# Shaping a minibinder against a Sphingomonadales RNA-binding protein

The target, an RNA-binding protein from Sphingomonadales: MRVDKFLWFTRLTKTRAMAQAVAAGGHMRIDGRVIDRAHINVAPGNVLSFPLHDRVRVIRIEALPVRRGPAPEARACYSDLSPPPVDGGLAGT

The starting design, an 89-residue minibinder: QKYKTLINQLNRFVKMLRKKGMSRPARKFKKLRRRLKRFVRKGRRDKRMRKLLKKIETSFMKFIEKIGSERLKAAANQAMTTIDILLKQ

The two are predicted to dock like this:
Amino acid sequence: MRVDKFLWFTRLTKTRAMAQAVAAGGHMRIDGRVIDRAHINVAPGNVLSFPLHDRVRVIRIEALPVRRGPAPEARACYSDLSPPPVDGGLAGT
Amino acid sequence: QKYKTLINQLNRFVKMLRKKGMSRPARKFKKLRRRLKRFVRKGRRDKRMRKLLKKIETSFMKFIEKIGSERLKAAANQAMTTIDILLKQ
């Protein structure tokens, strides 16, 4: 499955155009390797890191979506691996 | 700013390494974080800063080749993506 389609179907991006920009922008890594093409294929077990909305997201692909479905269906397709913020002793910032 | 973000990511990475008893990598990344903090305090944005960022990236790449910990790999990948952004500025 193309990585740009994955980003869009899983609602990691709001639009196809944003998914293509994220995948082609030169800052996405798949399993540690930088990619610069939006049509690179991805599979379950791949780890993606990419900038989105002023932060760097890190996710593992759990399943490939068959459609751009509701948010719960979309969230089931990946696990968020981004390190959590400072421990639970700090107020949210 | 992204440099402060990277410094914080390195600090957390060092703490994660210490929790797993990986003292040698923890010392290596602590040294790199210290150098980065110093360059940022001095306002350094030249070839030496770029060289340091690439050294940090290479160190992460070599480290993730050796480990099975998914959380450590994720933290390394996040930091490397932050470095990629900084190198394009």

The site on the target includes a loop bearing His27 and Arg29, strand residues from Val47 to Arg60, and a proline-rich tail running on from Leu81. The binder lays helix 4 across this surface, with helices 1 and 3 also reaching it.

Every structure and outcome here is computed, and no binding has been measured. Each trial is made from the running best and compared with it.

## Trial 1: E70V

Q: What happens when valine replaces the binder's Glu70 in helix 4?

A: The swap is computed to be unfavorable and is dropped. Glu70 forms a salt bridge with the target's Arg60 and packs against Arg60 and Leu81. Valine, short and uncharged, hardly reaches either, and the binder's Arg71 loses its hydrogen bond to the Leu81 backbone. Both charge and reach probably matter here.

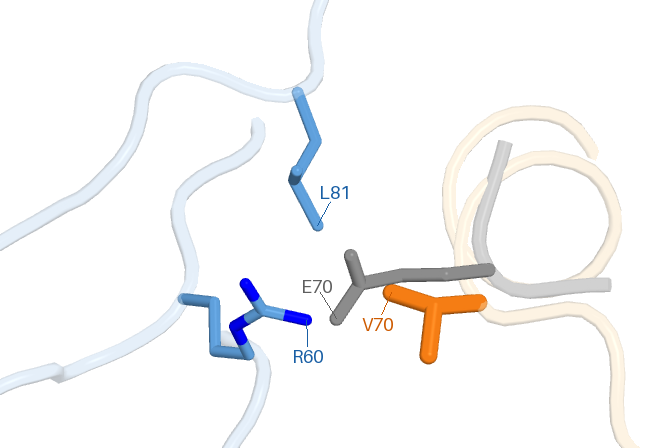
E70V beside the target's Arg60 and Leu81, with the old side chain gray, the new one orange and target residues blue. Each close-up shows one of several predicted models, with close polar atoms joined by dashes; the text goes by what most predictions agree on, which may be fewer bonds.

## Trial 2: A75Y

Q: How does tyrosine fare in place of the binder's Ala75 in helix 4?

A: It is computed to be neutral, so alanine stays. The ring packs on the target's Pro83, which alanine only grazes, and the binder's Gln9 meets the target's Val86. However, the binder's Arg71 loses its hydrogen bond, and its Gln78 trades one to the target's Val56 backbone for one to Pro83. Gains and losses seem to cancel.

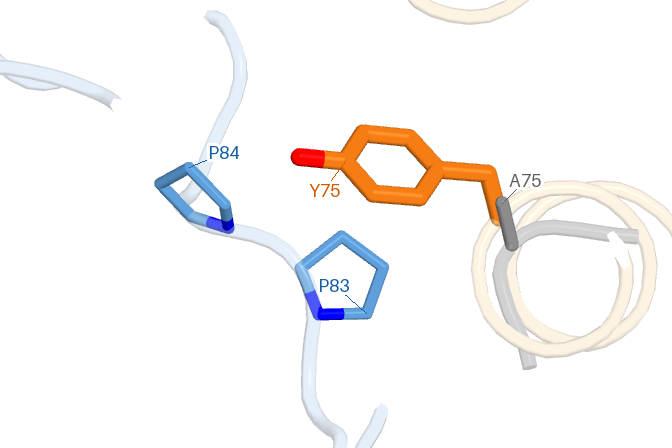
A75Y with the target's Pro83 and Pro84.

## Trial 3: D84Y

Q: And tyrosine for the binder's Asp84, late in helix 4?

A: This is computed to be strongly unfavorable and is discarded. Asp84 forms a salt bridge with the target's Arg29. With tyrosine, no reliable bound arrangement emerges, so there are no new contacts to read. The ring may simply be too large.

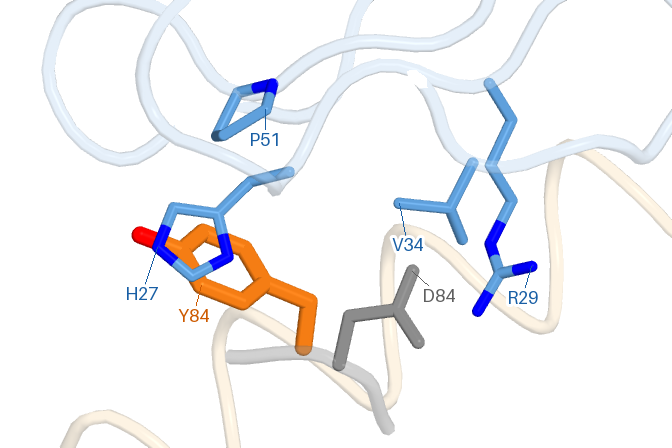
D84Y with the target's His27, Arg29, Val34 and Pro51.

## Trial 4: K88N

Q: What does asparagine do in place of the binder's Lys88, at the end of helix 4?

A: The computed effect is negligible, and lysine stays. Both side chains rest against the target's His27, and asparagine adds a hydrogen bond to it. At a helix end, such a bond may do little more than replace one with water.

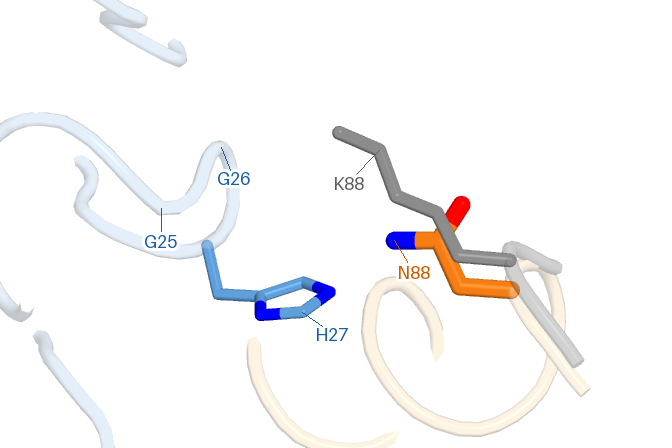
K88N with the target's Gly25, Gly26 and His27.

## Trial 5: A74I

Q: What follows when the binder's Ala74, in helix 4, becomes isoleucine?

A: The change is computed to be highly unfavorable, so alanine stays. Its methyl group packs on the target's Leu81, whereas the isoleucine design finds no dependable placement. A branched side chain probably cannot fit where the helix lies so close.

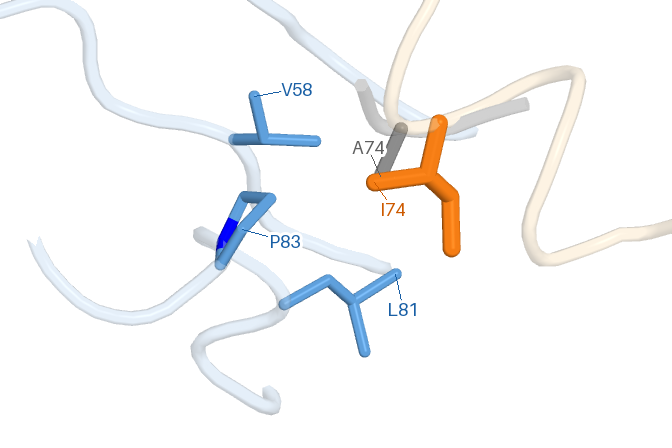
A74I with the target's Val58, Leu81 and Pro83.

## Trial 6: A75L

Q: What about leucine for the binder's Ala75?

A: Leucine is computed to be unfavorable and is set aside. Like tyrosine, it packs on the target's Pro83 and costs the binder's Arg71 its hydrogen bond, but it brings none of tyrosine's gains elsewhere. Covering the proline is apparently not enough.

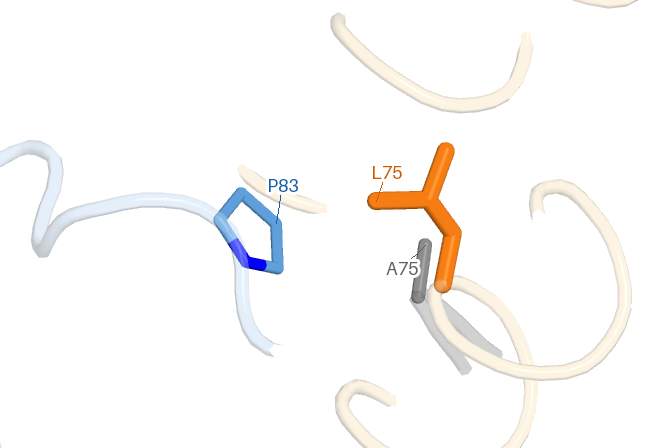
A75L with the target's Pro83.

## Trial 7: N77L

Q: How does leucine do in place of the binder's Asn77, midway along helix 4?

A: The swap is computed to be favorable and joins the running best. The contacts do not explain why: both residues only brush the target's Gly32, Val47 and Ser49, and the binder's Gln78 stops packing on the target's Val58. Leucine's greater preference for a helix may contribute.

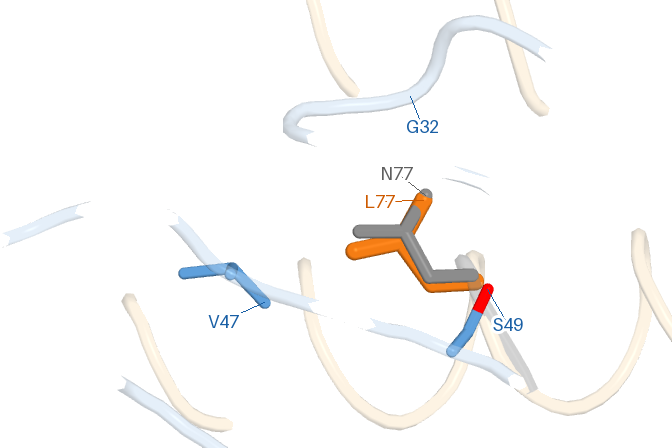
N77L with the target's Gly32, Val47 and Ser49.

## Trial 8: R12N, M61E and D84K

Q: What comes of changing the binder's Arg12 (helix 1), Met61 (helix 3) and Asp84 together?

A: The set is computed to be very unfavorable, and none is kept. No trustworthy complex is predicted. Beforehand, Arg12 packs on the target's Pro83 and Val86 and hydrogen-bonds to the Pro84 backbone, while Met61 makes no steady contact. Lysine at binder position 84 would face the like charge of the target's Arg29, but no single swap can be blamed.

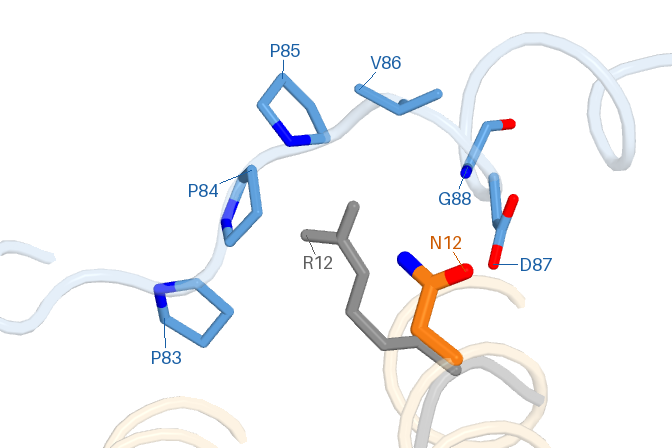
R12N with the target's Pro83 through Gly88.

## Trial 9: D84E

Q: What if the binder's Asp84 becomes glutamate, with the same charge and one more carbon?

A: Glutamate is computed to be strongly unfavorable and is dropped. It keeps the salt bridge with the target's Arg29 and adds packing on Val34, while the binder's Lys88 gains a hydrogen bond to the target's Gly26 backbone. These contacts do not account for the result, though the extra length may fit poorly.

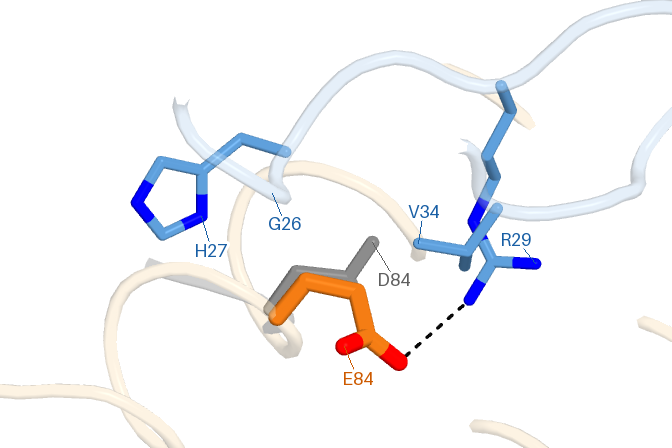
D84E with the target's Gly26, His27, Arg29 and Val34.

## Trial 10: D84T

Q: And if the binder's Asp84 becomes threonine?

A: This swap is computed to be favorable, and Thr84 is carried forward. The salt bridge gives way to a hydrogen bond with the target's Arg29, and threonine also packs on His27. The binder's Lys88 again bonds to the target's Gly26 backbone. A compact residue offering both a hydroxyl and a methyl seems to suit this loop better than a charge does.

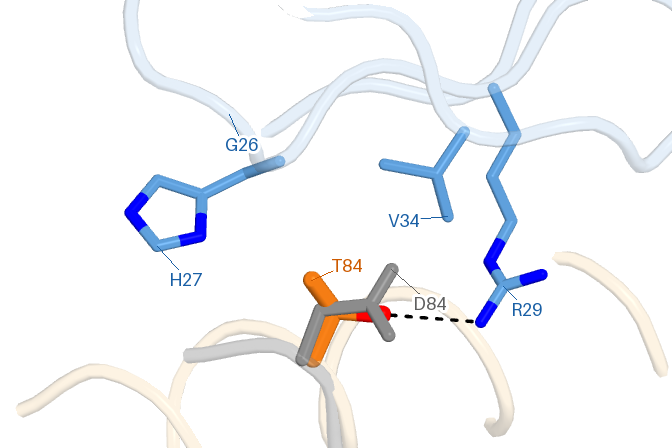
D84T with the target's Gly26, His27, Arg29 and Val34.

## Trial 11: K88N

Q: With Thr84 in the binder, how does asparagine at its position 88 fare?

A: It is again computed to be neutral, and lysine remains. Asparagine keeps the hydrogen bond to the target's Gly26 backbone, adds one to His27, and moves its packing from Gly26 to His27. The binder's Gln9 loses the target's Val86. Either polar residue appears to serve.

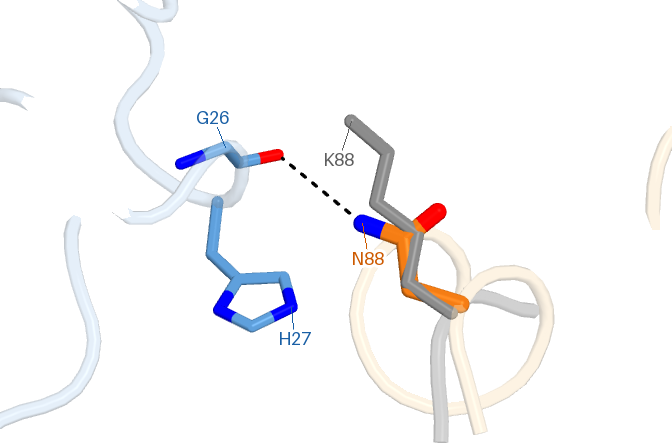
K88N with the target's Gly26 and His27.

## Trial 12: Q78F

Q: What does phenylalanine do in place of the binder's Gln78 in helix 4?

A: The result is computed to be sharply unfavorable, so glutamine stays. Gln78 packs on the target's Val56 and Pro83 and hydrogen-bonds to the Val56 backbone. The ring keeps the packing and adds Val58, but cannot make that bond, and the binder's Gln9 and Ala74 lose contacts. This nonpolar patch seems to need a partner for its backbone too.

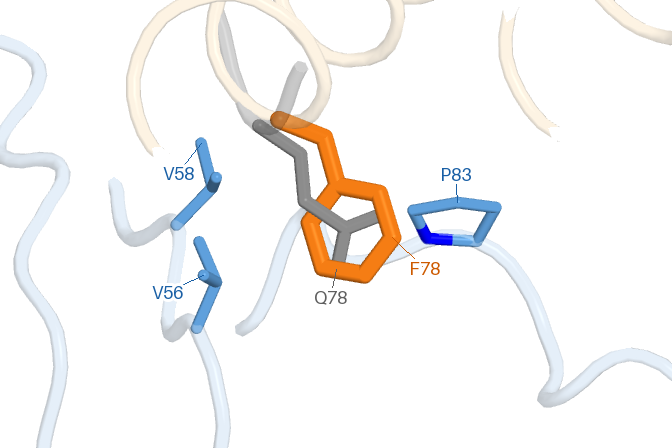
Q78F with the target's Val56, Val58 and Pro83.

## Trial 13: I85A

Q: What happens when the binder's Ile85, late in helix 4, becomes alanine?

A: Alanine is computed to be heavily unfavorable and is not kept. Isoleucine packs on the target's His27 and Pro51, while alanine just skims His27. The binder's Lys88 also loses its bond to the target's Gly26. The smaller side chain probably leaves a gap against the two rings.

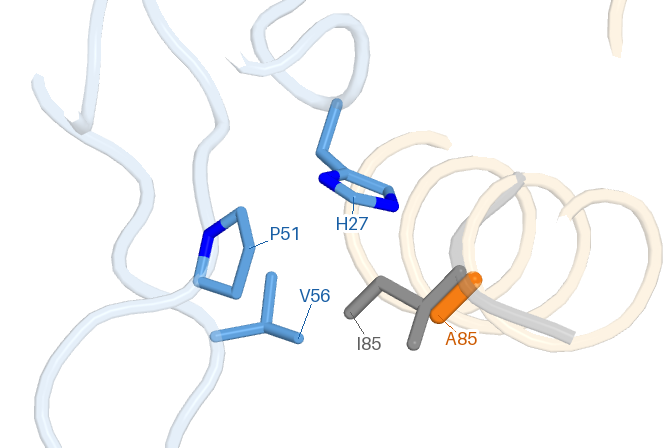
I85A with the target's His27, Pro51 and Val56.

## Trial 14: I85V

Q: And valine for the binder's Ile85?

A: This one is computed to be neutral, so isoleucine stays. Valine still packs on the target's His27 and Pro51. The binder's Lys88 loses the same bond as in the alanine trial, which suggests that alanine's cost comes mainly from lost packing.

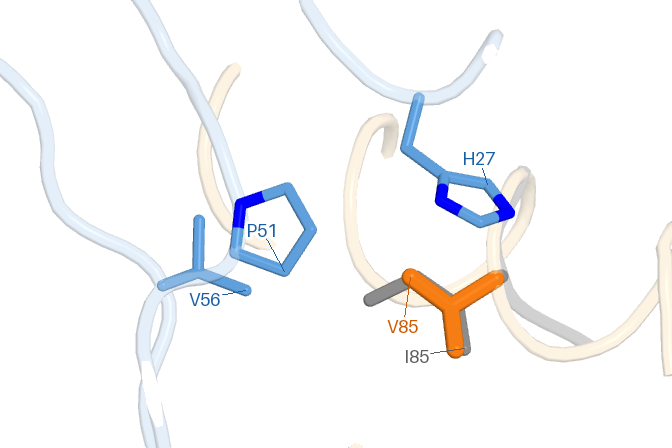
I85V with the target's His27, Pro51 and Val56.

## Trial 15: K2R, T5V and A75Y

Q: What comes of pairing two swaps early in the binder's helix 1 with tyrosine at its position 75?

A: Together they are computed to be favorable, and all three enter the running best. The old residues make only glancing contacts. Now Arg2 packs on the target's Leu90 and hydrogen-bonds to its backbone, Val5 packs on Val86, Gly88, Gly89 and Leu90, and Tyr75 covers Pro83 and Pro84.

Among other shifts, the binder's Leu77 reaches the target's Val58, and the binder's Gln78 trades its bond to the target's Val56 backbone for one to Pro83. A closer hold on the largely nonpolar tail plausibly explains the gain. A75Y alone was neutral in an earlier design, but the credit here cannot be divided.

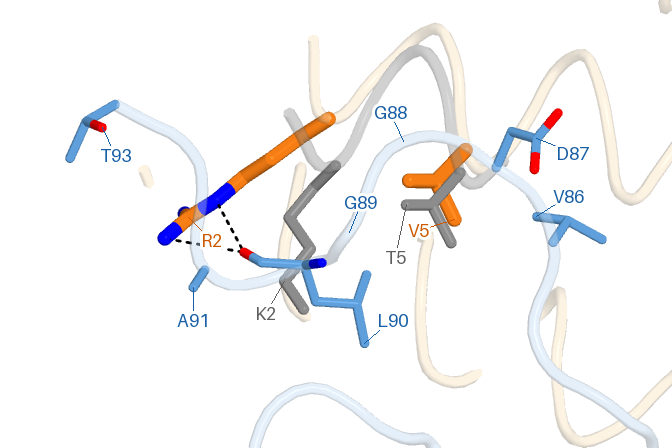
T5V and K2R with the target's Val86 through Ala91 and Thr93.

## Trial 16: Q78Y

Q: How does tyrosine, a ring with a hydroxyl, fare in place of the binder's Gln78?

A: It is computed to be unfavorable and is dropped. Packing on the target's Val56 and Pro83 persists, but glutamine's hydrogen bonds to the Pro83 and Pro84 backbone vanish. The binder's Arg2 and Val5 also loosen from the target's Leu90. As with phenylalanine, a ring seems unable to replace the amide.

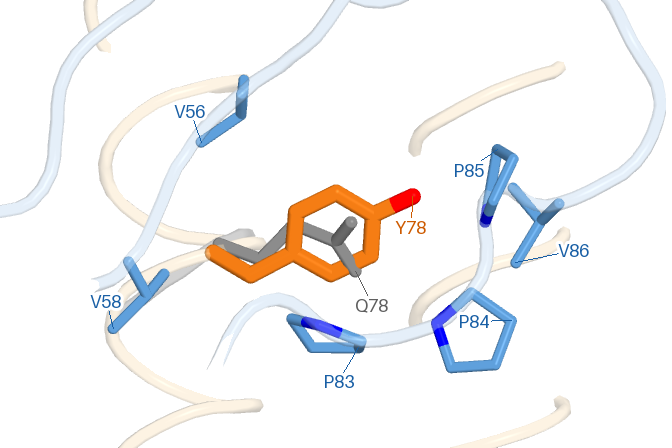
Q78Y with the target's Val56, Val58 and Pro83 through Val86.

## Trial 17: K4H, E57Q and L77S

Q: What follows from these swaps in the binder's helices 1, 3 and 4?

A: The combination is computed to be very unfavorable and is discarded. The binder's position 4 loses a faint touch on the target's Asp87. Its position 57 exchanges a salt bridge with the target's Arg29 for a hydrogen bond and packing, and its position 77 no longer packs on the target's Val58. Helix 1 also loses hydrogen bonds to the tail. Any of these could contribute.

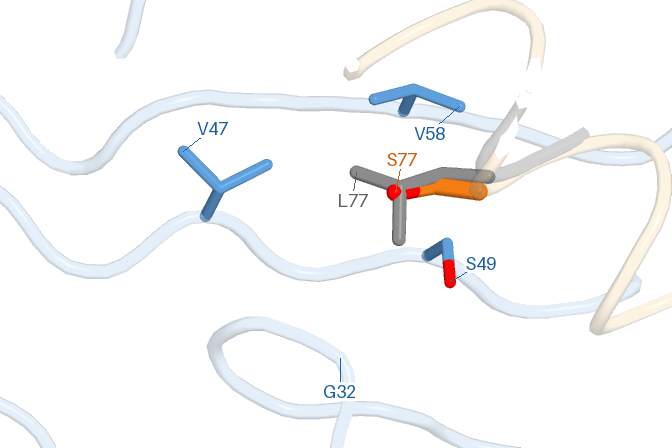
L77S with the target's Gly32, Val47, Ser49 and Val58.

## Trial 18: V5L, L77N and T84N

Q: What if the binder takes leucine at position 5 and asparagine at 77 and 84?

A: These are computed to be strongly unfavorable together, and none is kept. Leu5 no longer packs on the target's Val86, Asn77 gives up its Val58, and Asn84 keeps the hydrogen bond to its Arg29 without packing on His27. Each swap sheds packing, a likely cause, though their separate shares are unknown.

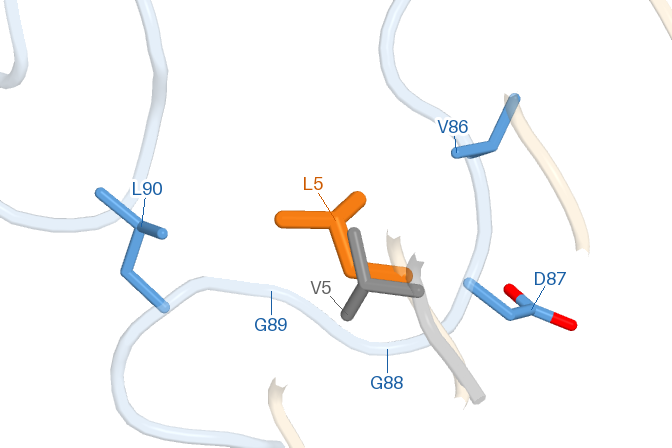
V5L with the target's Val86 through Leu90.

## Trial 19: T84D

Q: What happens when the binder's Thr84 returns to aspartate?

A: The reversal is computed to be unfavorable, so threonine stays. The salt bridge with the target's Arg29 returns, but packing on His27 goes. The binder's Met80 and Thr81 also lose hydrogen bonds to the target's Arg29 and Ser49, respectively. This agrees with trial 10: threonine's fit appears to outweigh the charge pair.

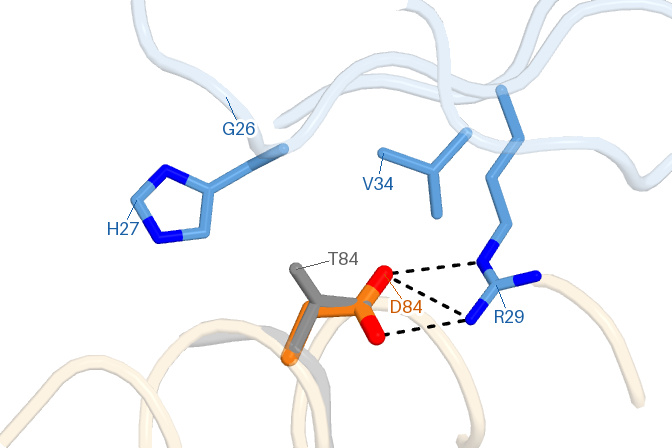
T84D with the target's Gly26, His27, Arg29 and Val34.

## The overall best design

The best design comes from trial 15 and carries K2R, T5V, A75Y, N77L and D84T. It is computed to be far more favorable than the start, and its interface is predicted with confidence.

Its sequence: QRYKVLINQLNRFVKMLRKKGMSRPARKFKKLRRRLKRFVRKGRRDKRMRKLLKKIETSFMKFIEKIGSERLKAYALQAMTTITILLKQ

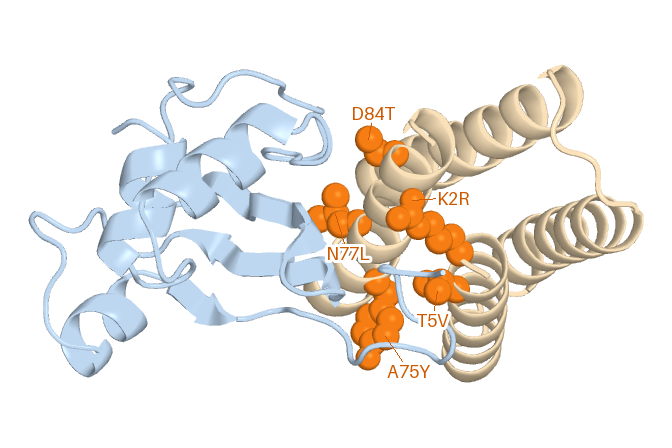
The final complex, with the target pale blue, the binder pale orange and side chains that differ from the start as orange spheres.

## What this target wants from a binder

The predictions favor a helix 4 that fits closely across the site. On the binder, that means Glu70 paired with the target's Arg60, a small Ala74 against its Leu81, and leucine at 77 near its Val58. Binder position 78 favors glutamine, which both packs and bonds to the target's backbone. Position 84 favors compact, polar threonine beside the target's His27 and Arg29, position 85 isoleucine or valine against His27 and Pro51, and position 88 accepts lysine or asparagine.

Along the target's tail, the predictions favor the binder's Arg2, Val5 and Tyr75 as a group. Its Arg12, Glu57, Met80 and Thr81 also hold the modelled interface, though none is tested alone.

The binder swaps to avoid, by these predictions, are valine at 70, bulk at 74, leucine at 75, aromatic rings at 78, long or large side chains at 84, and alanine at 85.